# Reading nanobody mutations against an Imm33-like domain

The surface this nanobody covers on its target, an Imm33-like domain-containing protein from Bacteroidota, is a patch of strands bordered by loops and a short stretch of helix. It mixes exposed aromatic and aliphatic side chains with several acidic ones.

Target sequence: MCEKIGVKPDRPTPNSIIGLAIDSLGNGVIHGLRHPSEQNTNGWYIWSGDYSEYEDFFKPVCKEHLNEYIKIDLEKYLDLPAGYRFLIDGNQYEDVWFDESLLEI

Starting nanobody (VHH): QVQLVESGGGVVQPGRSLRLSCAASGFILSYYAMGWYRQAPGKQRELVASIELYGGRTYYADSVKGRFTISRDNSKNTMYLQMNSLKPEDTAVYYCAKLAYFGGKFKPLVWGQGTQVTVSS

The predicted pose of the binder on its target:
């Protein structure tokens, strides 16, 4: 993905933390967005279907364990640097874009 | 390419109805939150109504609640705004937008070119 769009990859370490909305999985298309990383997080937040503001919507998950929850290989998207978002349906549909507001948190 | 094309605007008398359409191309409309905005002369563009993907949760500005209804037809890749009991203060250019949700608010990603709605006697 990074090579296709011409950006420098920022590969998460296997033990870095992703915010994963585990209870949302299976509810539709998969979304991801990346904030700047903090401490042991890699900045990724991943959910399926509609977003929720409930306090515990996202759970901490190590990047290396992500495939225990999501069968689709997300590796090509997770190299995208902070500010990027993706939306995929697990088939052929793919949308990747930059959102500079993600850099302001 | 990603495009949104609004239609169905026009000039109508107060109390009448219009139905706006927003035809999407280059993306699957049902995969995104979508919204209708309007801009009256000399004012900023304001959110009028929005619809979330799956479940179809909707939002309406207080000024239109009970009069306007947002909907979509996924088989036609099209969103609608049914505007009933139109008032002169509804006069504006109406825009559809592809939205992304973040931090408790919707952010417009792609705009249509707009369709004029004029309500006057």

Nothing here comes from experiment: all structures and binding effects are computed predictions. Numbering is sequential along each chain and follows no antibody scheme.

At the start, the binder's CDR1 lays I28, Y31 and Y32 around target Y93, while CDR2 meets the target loop containing G49 and D50. In CDR3, K98 and K107 form salt bridges with target D95 and D99, respectively. Each candidate is made from and compared with the current lead, initially this starting design.

## I28->R/F102->G

On this prediction, I28->R/F102->G would make binding weaker. In the current lead, binder I28 rests against target Y93, and F102 in CDR3 against target L33 and H35. The candidate cannot be placed reliably on the target. Trading one hydrophobic side chain for a charge and deleting another plausibly costs packing, though their shares cannot be separated. Neither mutation is kept.

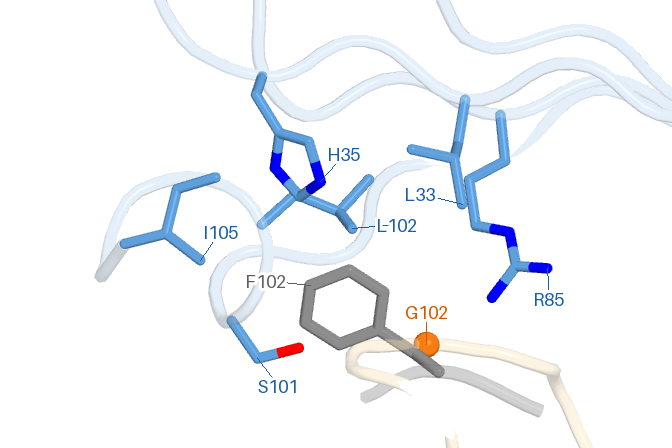
F102->G overlaid on the earlier pose, with the old side chain gray, the new residue orange and target residues, including L33 and H35, blue. In every panel, a dashed line is a polar contact in that particular model; only those that persist from model to model count as bonds in the text.

## Y31->R/G55->F/Y101->K

With Y31->R/G55->F/Y101->K, predicted binding appears diminished. Binder Y31 normally packs among target V29, L87, D89 and Y93, while Y101 in CDR3 lies against target Y51 and E53. Binder G55 only grazes target D50. No dependable pose emerges, but flexible cations may be poor substitutes for tyrosine rings, even beside acids. The lead stands.

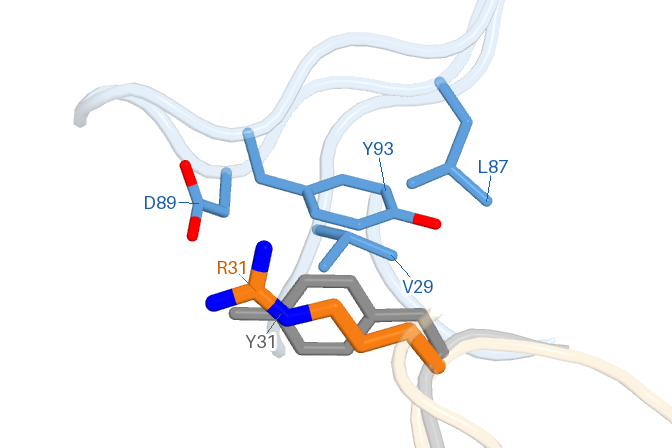
Y31->R overlaid on the earlier pose, with target V29, L87, D89 and Y93.

## F27->L

What F27->L does to predicted binding, relative to the current lead, is reduce it. Binder F27 in CDR1 only brushes target Y93, and the candidate's placement is uncertain, so contacts do not explain the loss. The ring might help shape CDR1, and it is retained.

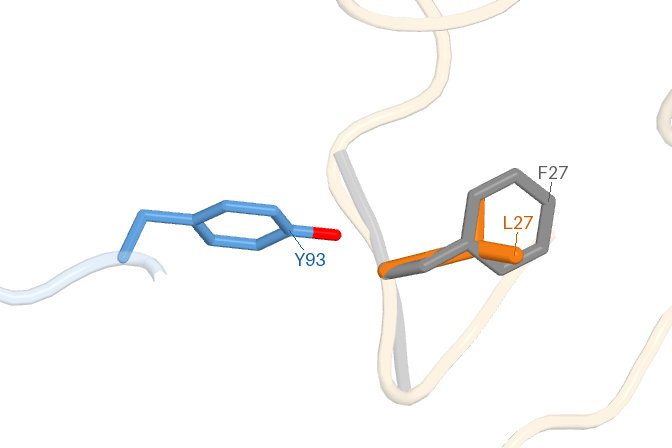
F27->L beside target Y93.

## Y54->S/L109->D

Y54->S/L109->D is predicted to make binding weaker. Binder Y54 in CDR2 covers target G28 and G49 and hydrogen-bonds to the backbone of target V29. L109 in CDR3 leans on target W97. The new contacts are unresolved, but serine is probably too short to replace the ring, and aspartate is an unlikely partner for a tryptophan face. Both are dropped.

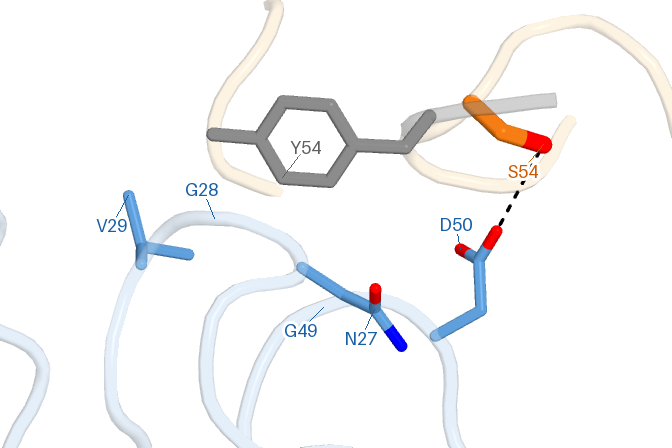
Y54->S with target N27, G28, V29, G49 and D50.

## Y32->P/L53->I

In the presence of Y32->P/L53->I, modelled binding appears diminished. Binder Y32 packs against target L87, Y93 and D95, hydrogen-bonding to Y93 and D95, while L53 in CDR2 sits on target G49 and D50. The candidate has no trustworthy pose. Proline removes the ring and hydroxyl and restricts the backbone, making it a likely cause, although isoleucine may contribute. The lead is unchanged.

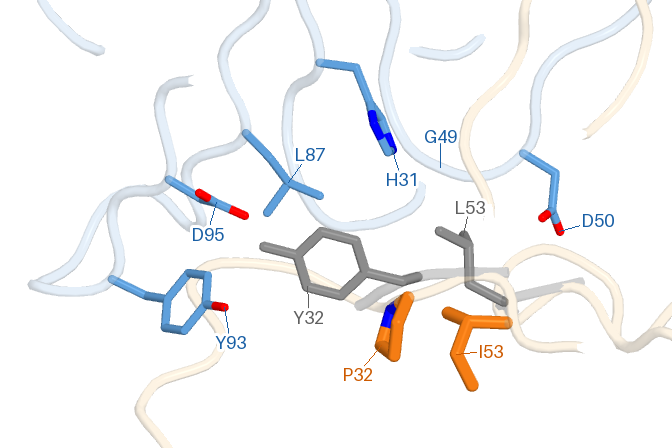
Y32->P/L53->I overlaid on the earlier pose, with target G49, D50, L87, Y93 and D95.

## L53->R/A100->M

The computed effect of L53->R/A100->M is to reduce binding. The lead's L53 packs beside target D50 and shares a backbone hydrogen bond with it, while A100 in CDR3 skims target R85 and W97. Longer side chains may be hard to accommodate, but without a settled pose that remains a guess. Neither is carried forward.

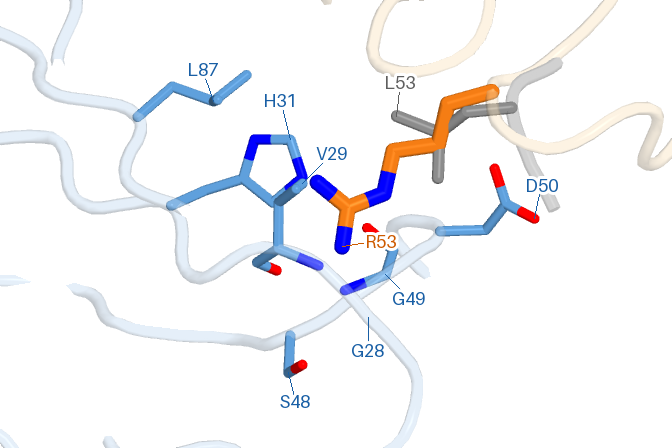
L53->R overlaid on the earlier pose, near target H31, G49 and D50.

## L53->G/G55->S

On this prediction, L53->G/G55->S would make binding stronger. Binder G53 gives up the leucine's packing and backbone hydrogen bond, but S55 now hydrogen-bonds to target D50 through both backbone and side chain. Binder Y101 also gains a backbone hydrogen bond to target R85. A small hydroxyl donor suits an aspartate, which may explain the gain, though neither mutation is tested alone. This becomes the current lead.

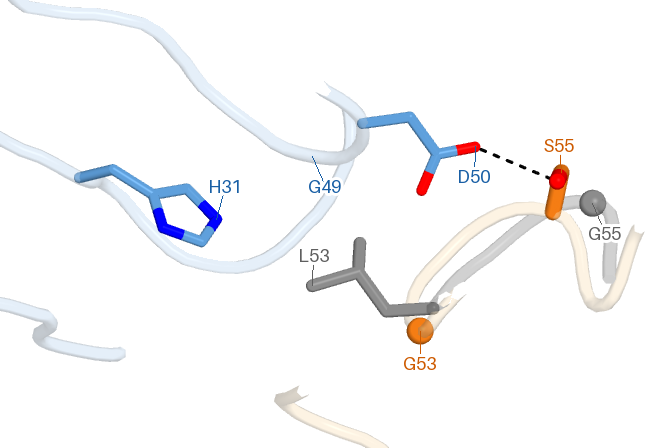
L53->G/G55->S with target H31, G49 and D50.

## E52->K/G104->I

With E52->K/G104->I, predicted binding appears greatly diminished. Binder E52 in CDR2 sits close to the like-charged target D50, so a lysine looks attractive on paper. G104 in CDR3 lies at the fringe of target Y51 and E53. The candidate cannot be positioned with confidence, leaving the cause open; a branched isoleucine might distort the loop. Both mutations are discarded.

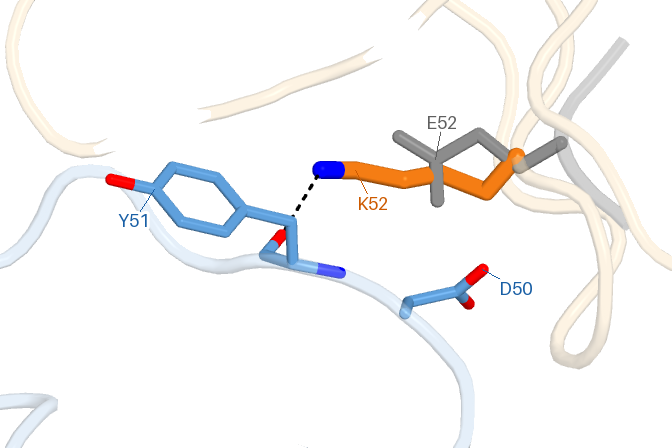
E52->K beside target D50 and Y51.

## G53->E/F102->S/G104->K

What G53->E/F102->S/G104->K does to predicted binding is improve it. Binder E53 hydrogen-bonds to target H31, packs against target H31 and G49, and restores the backbone bond to target D50. Binder S102 exchanges the phenylalanine's packing on target H35 and L102 for hydrogen bonds to target D99 and S101.

Binder K104 hardly reaches target E53, while binder Y101 gains a hydrogen bond to target Y51. Better polar pairing could account for the result, but the credit cannot be divided here. All three mutations enter the current lead.

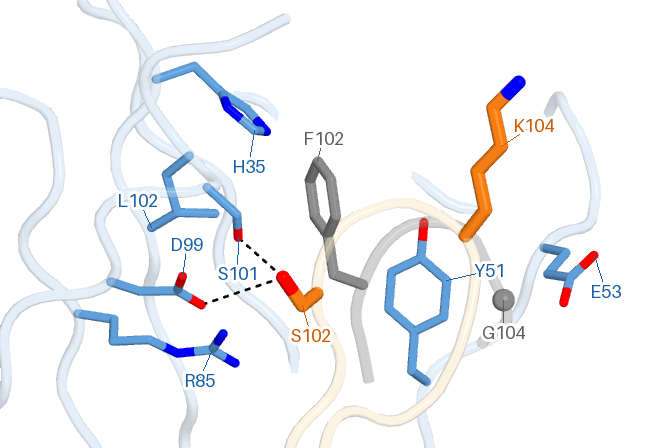
F102->S/G104->K with target H35, E53, D99, S101 and L102.

## S102->G

On this prediction, S102->G would leave binding about the same. The binder loses the serine's hydrogen bonds to target D99 and S101, and glycine merely brushes target R85. Those bonds may add little net stability, perhaps because water serves these groups about as well. The lead keeps S102.

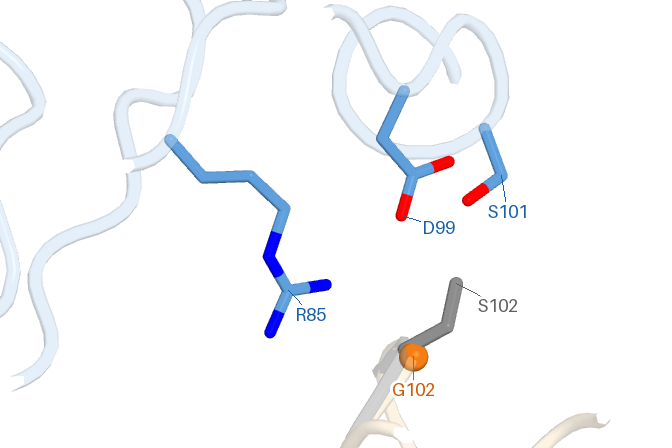
S102->G with target R85, D99 and S101.

## Y32->A

In the presence of Y32->A, computed binding appears sharply diminished. The binder's tyrosine packs against target L87 and Y93 and hydrogen-bonds to target Y93 and D95, whereas alanine holds no lasting contact. The salt bridge from binder K107 to target D99 also disappears, and new packing of binder F106 on target Y51 does not compensate. This single mutation points to Y32 as an anchor, and the tyrosine stays.

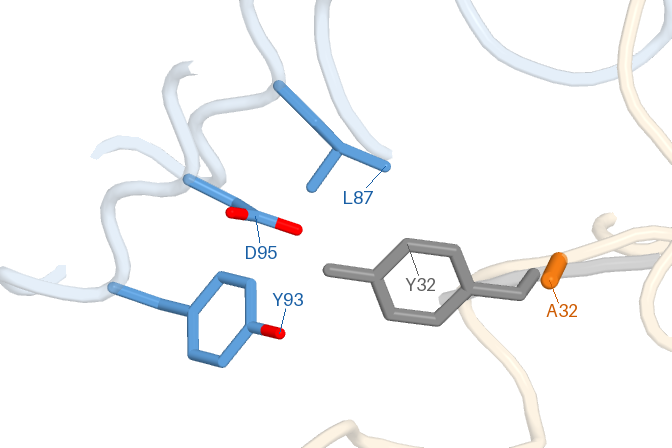
Y32->A with target L87, Y93 and D95.

## F27->Y

Relative to the current lead, F27->Y reduces predicted binding. Either ring makes only glancing contact with target Y93. Binder S102 loses its hydrogen bond to target S101, but S102->G tolerates that loss, so the contacts offer no clear explanation. With leucine also disfavored, CDR1 may need phenylalanine's particular shape. F27 remains.

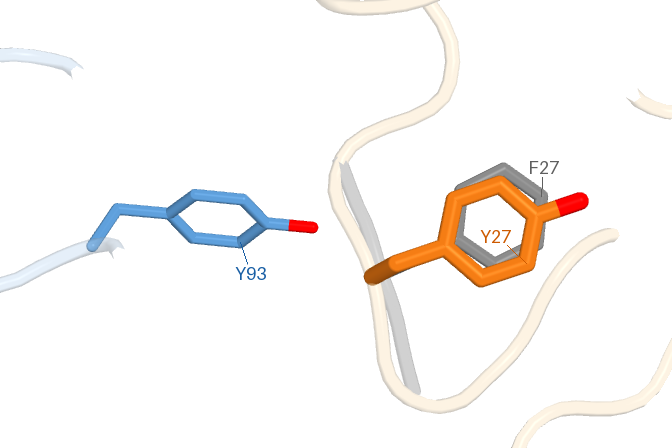
F27->Y beside target Y93.

## A100->P/S102->P/L109->D

A100->P/S102->P/L109->D is expected to make binding much weaker. Binder P100 has no stable contact, P102 leaves target D99 and S101 to skim target Y51 and E53, and D109 scarcely meets target W97. Binder Y101 also loses its hydrogen bonds to target Y51 and R85, and binder K107 its salt bridge to target D99. Such widespread losses suggest that CDR3 is displaced as a whole. The candidate is set aside.

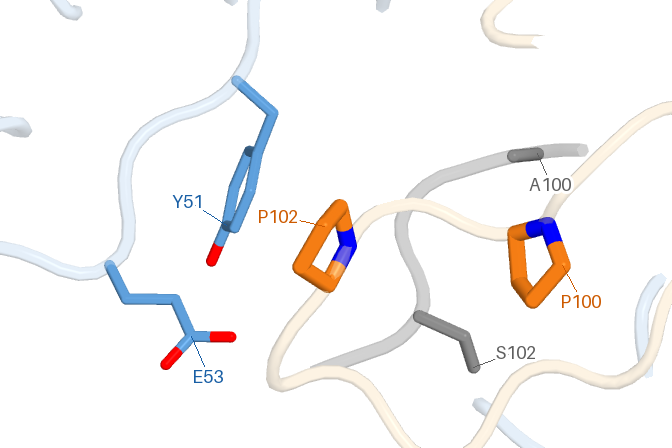
A100->P/S102->P with target Y51 and E53, the old binder overlaid on the new pose.

## E52->K/A100->F

With E52->K/A100->F, modelled binding appears diminished. Binder K52 removes the like-charge pairing, packs against target D50 and hydrogen-bonds to the backbone of target Y51. Binder F100 packs against target R85 and W97, which alanine only grazes. These contacts look favorable and do not explain the outcome; strain or the cost of shedding water might offset them. The lead holds.

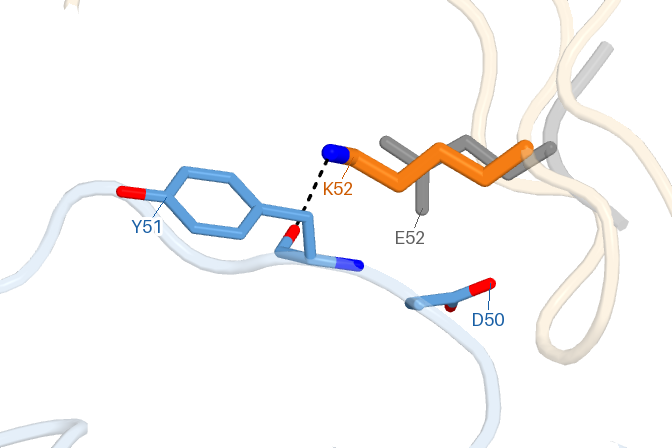
E52->K with target D50 and Y51.

## Y32->V/S102->K

What Y32->V/S102->K does to predicted binding is reduce it severely. No reliable pose is available, but valine cannot reproduce the hydrogen bonds from binder Y32's side chain to target Y93 and D95. That agrees with the alanine result, although replacing binder S102 with a long lysine near target D99 and S101 may also matter. Neither is adopted.

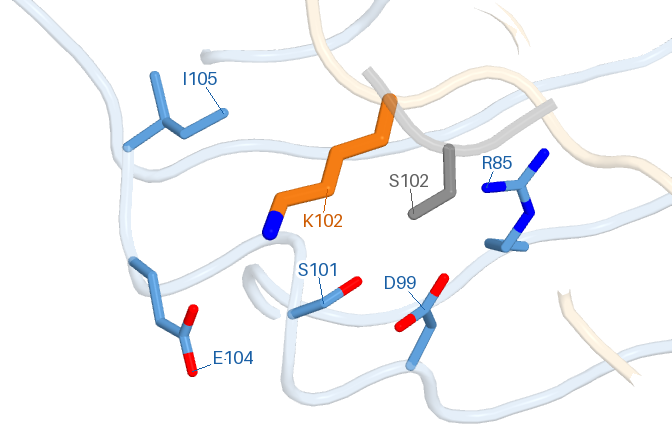
S102->K with target R85, D99, S101, E104 and I105.

## Y31->M

On this prediction, Y31->M would make binding far weaker. Binder Y31 fits against target V29, L87, D89 and Y93 and hydrogen-bonds to D89. Where the methionine candidate sits is uncertain, but hydrophobicity alone seems insufficient: the site probably rewards a flat ring tipped with a hydroxyl. Y31 is retained.

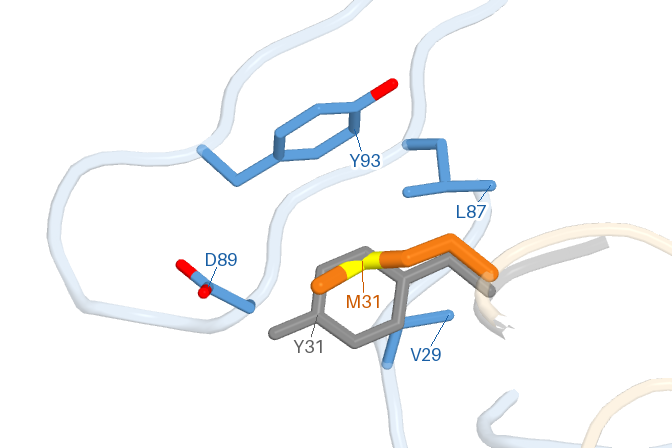
Y31->M with target V29, L87, D89 and Y93.

## K104->G

In the presence of K104->G, predicted binding appears enhanced. Both residues only graze target E53, and binder Y101 loses its hydrogen bond to target Y51, so the contacts do not account for the gain. Glycine may let CDR3 turn more comfortably, which would also fit the poor showing of the candidate carrying I104. The earlier triple mutation thus probably advances despite its lysine. This reversion becomes the current lead.

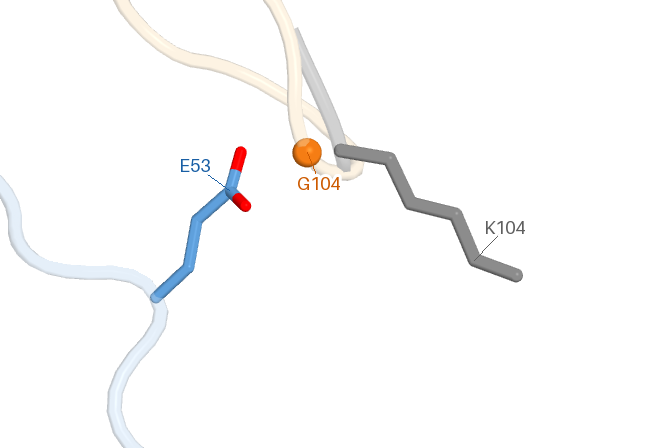
K104->G beside target E53.

## The resulting design

The best design overall is: QVQLVESGGGVVQPGRSLRLSCAASGFILSYYAMGWYRQAPGKQRELVASIEEYSGRTYYADSVKGRFTISRDNSKNTMYLQMNSLKPEDTAVYYCAKLAYSGGKFKPLVWGQGTQVTVSS

It differs from the start by L53->E/G55->S/F102->S. Its predicted binding is far better than the starting design's, and the modelled interface carries moderate confidence.

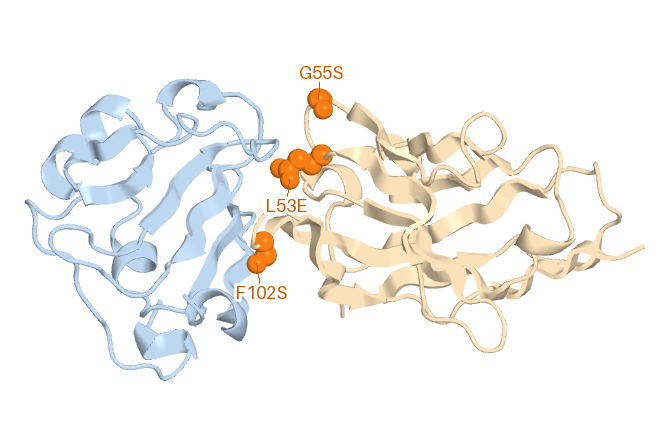
The whole final complex, with the target pale blue, the binder pale orange and the side chains of L53->E/G55->S/F102->S as orange spheres.

## What this target wants from a binder

The predictions most clearly favor tyrosines at binder positions 31 and 32, with rings against target L87 and Y93 and hydrogen bonds to target D89 and D95. They also prefer phenylalanine at binder position 27, despite its minimal contact.

In CDR2, the favored combination has glutamate at 53 reaching target H31, tyrosine at 54 covering target G28 and G49, and serine at 55 bonding to target D50. The evidence for each comes from combined mutations.

In CDR3, the preferred model keeps Y101 against target Y51 and E53, L109 on target W97, and K98 and K107 paired with target D95 and D99, although those lysines are never varied. Binder position 102 accepts serine or glycine, and 104 favors glycine.

The predictions argue against stripping the CDR1 rings and, less directly, against prolines in the contact loops, bulk at binder position 100 or aspartate at 109. They also give no support to adding positive charge simply because the target surface is acidic: both candidates with lysine at binder position 52 fall behind, despite the neighboring target D50.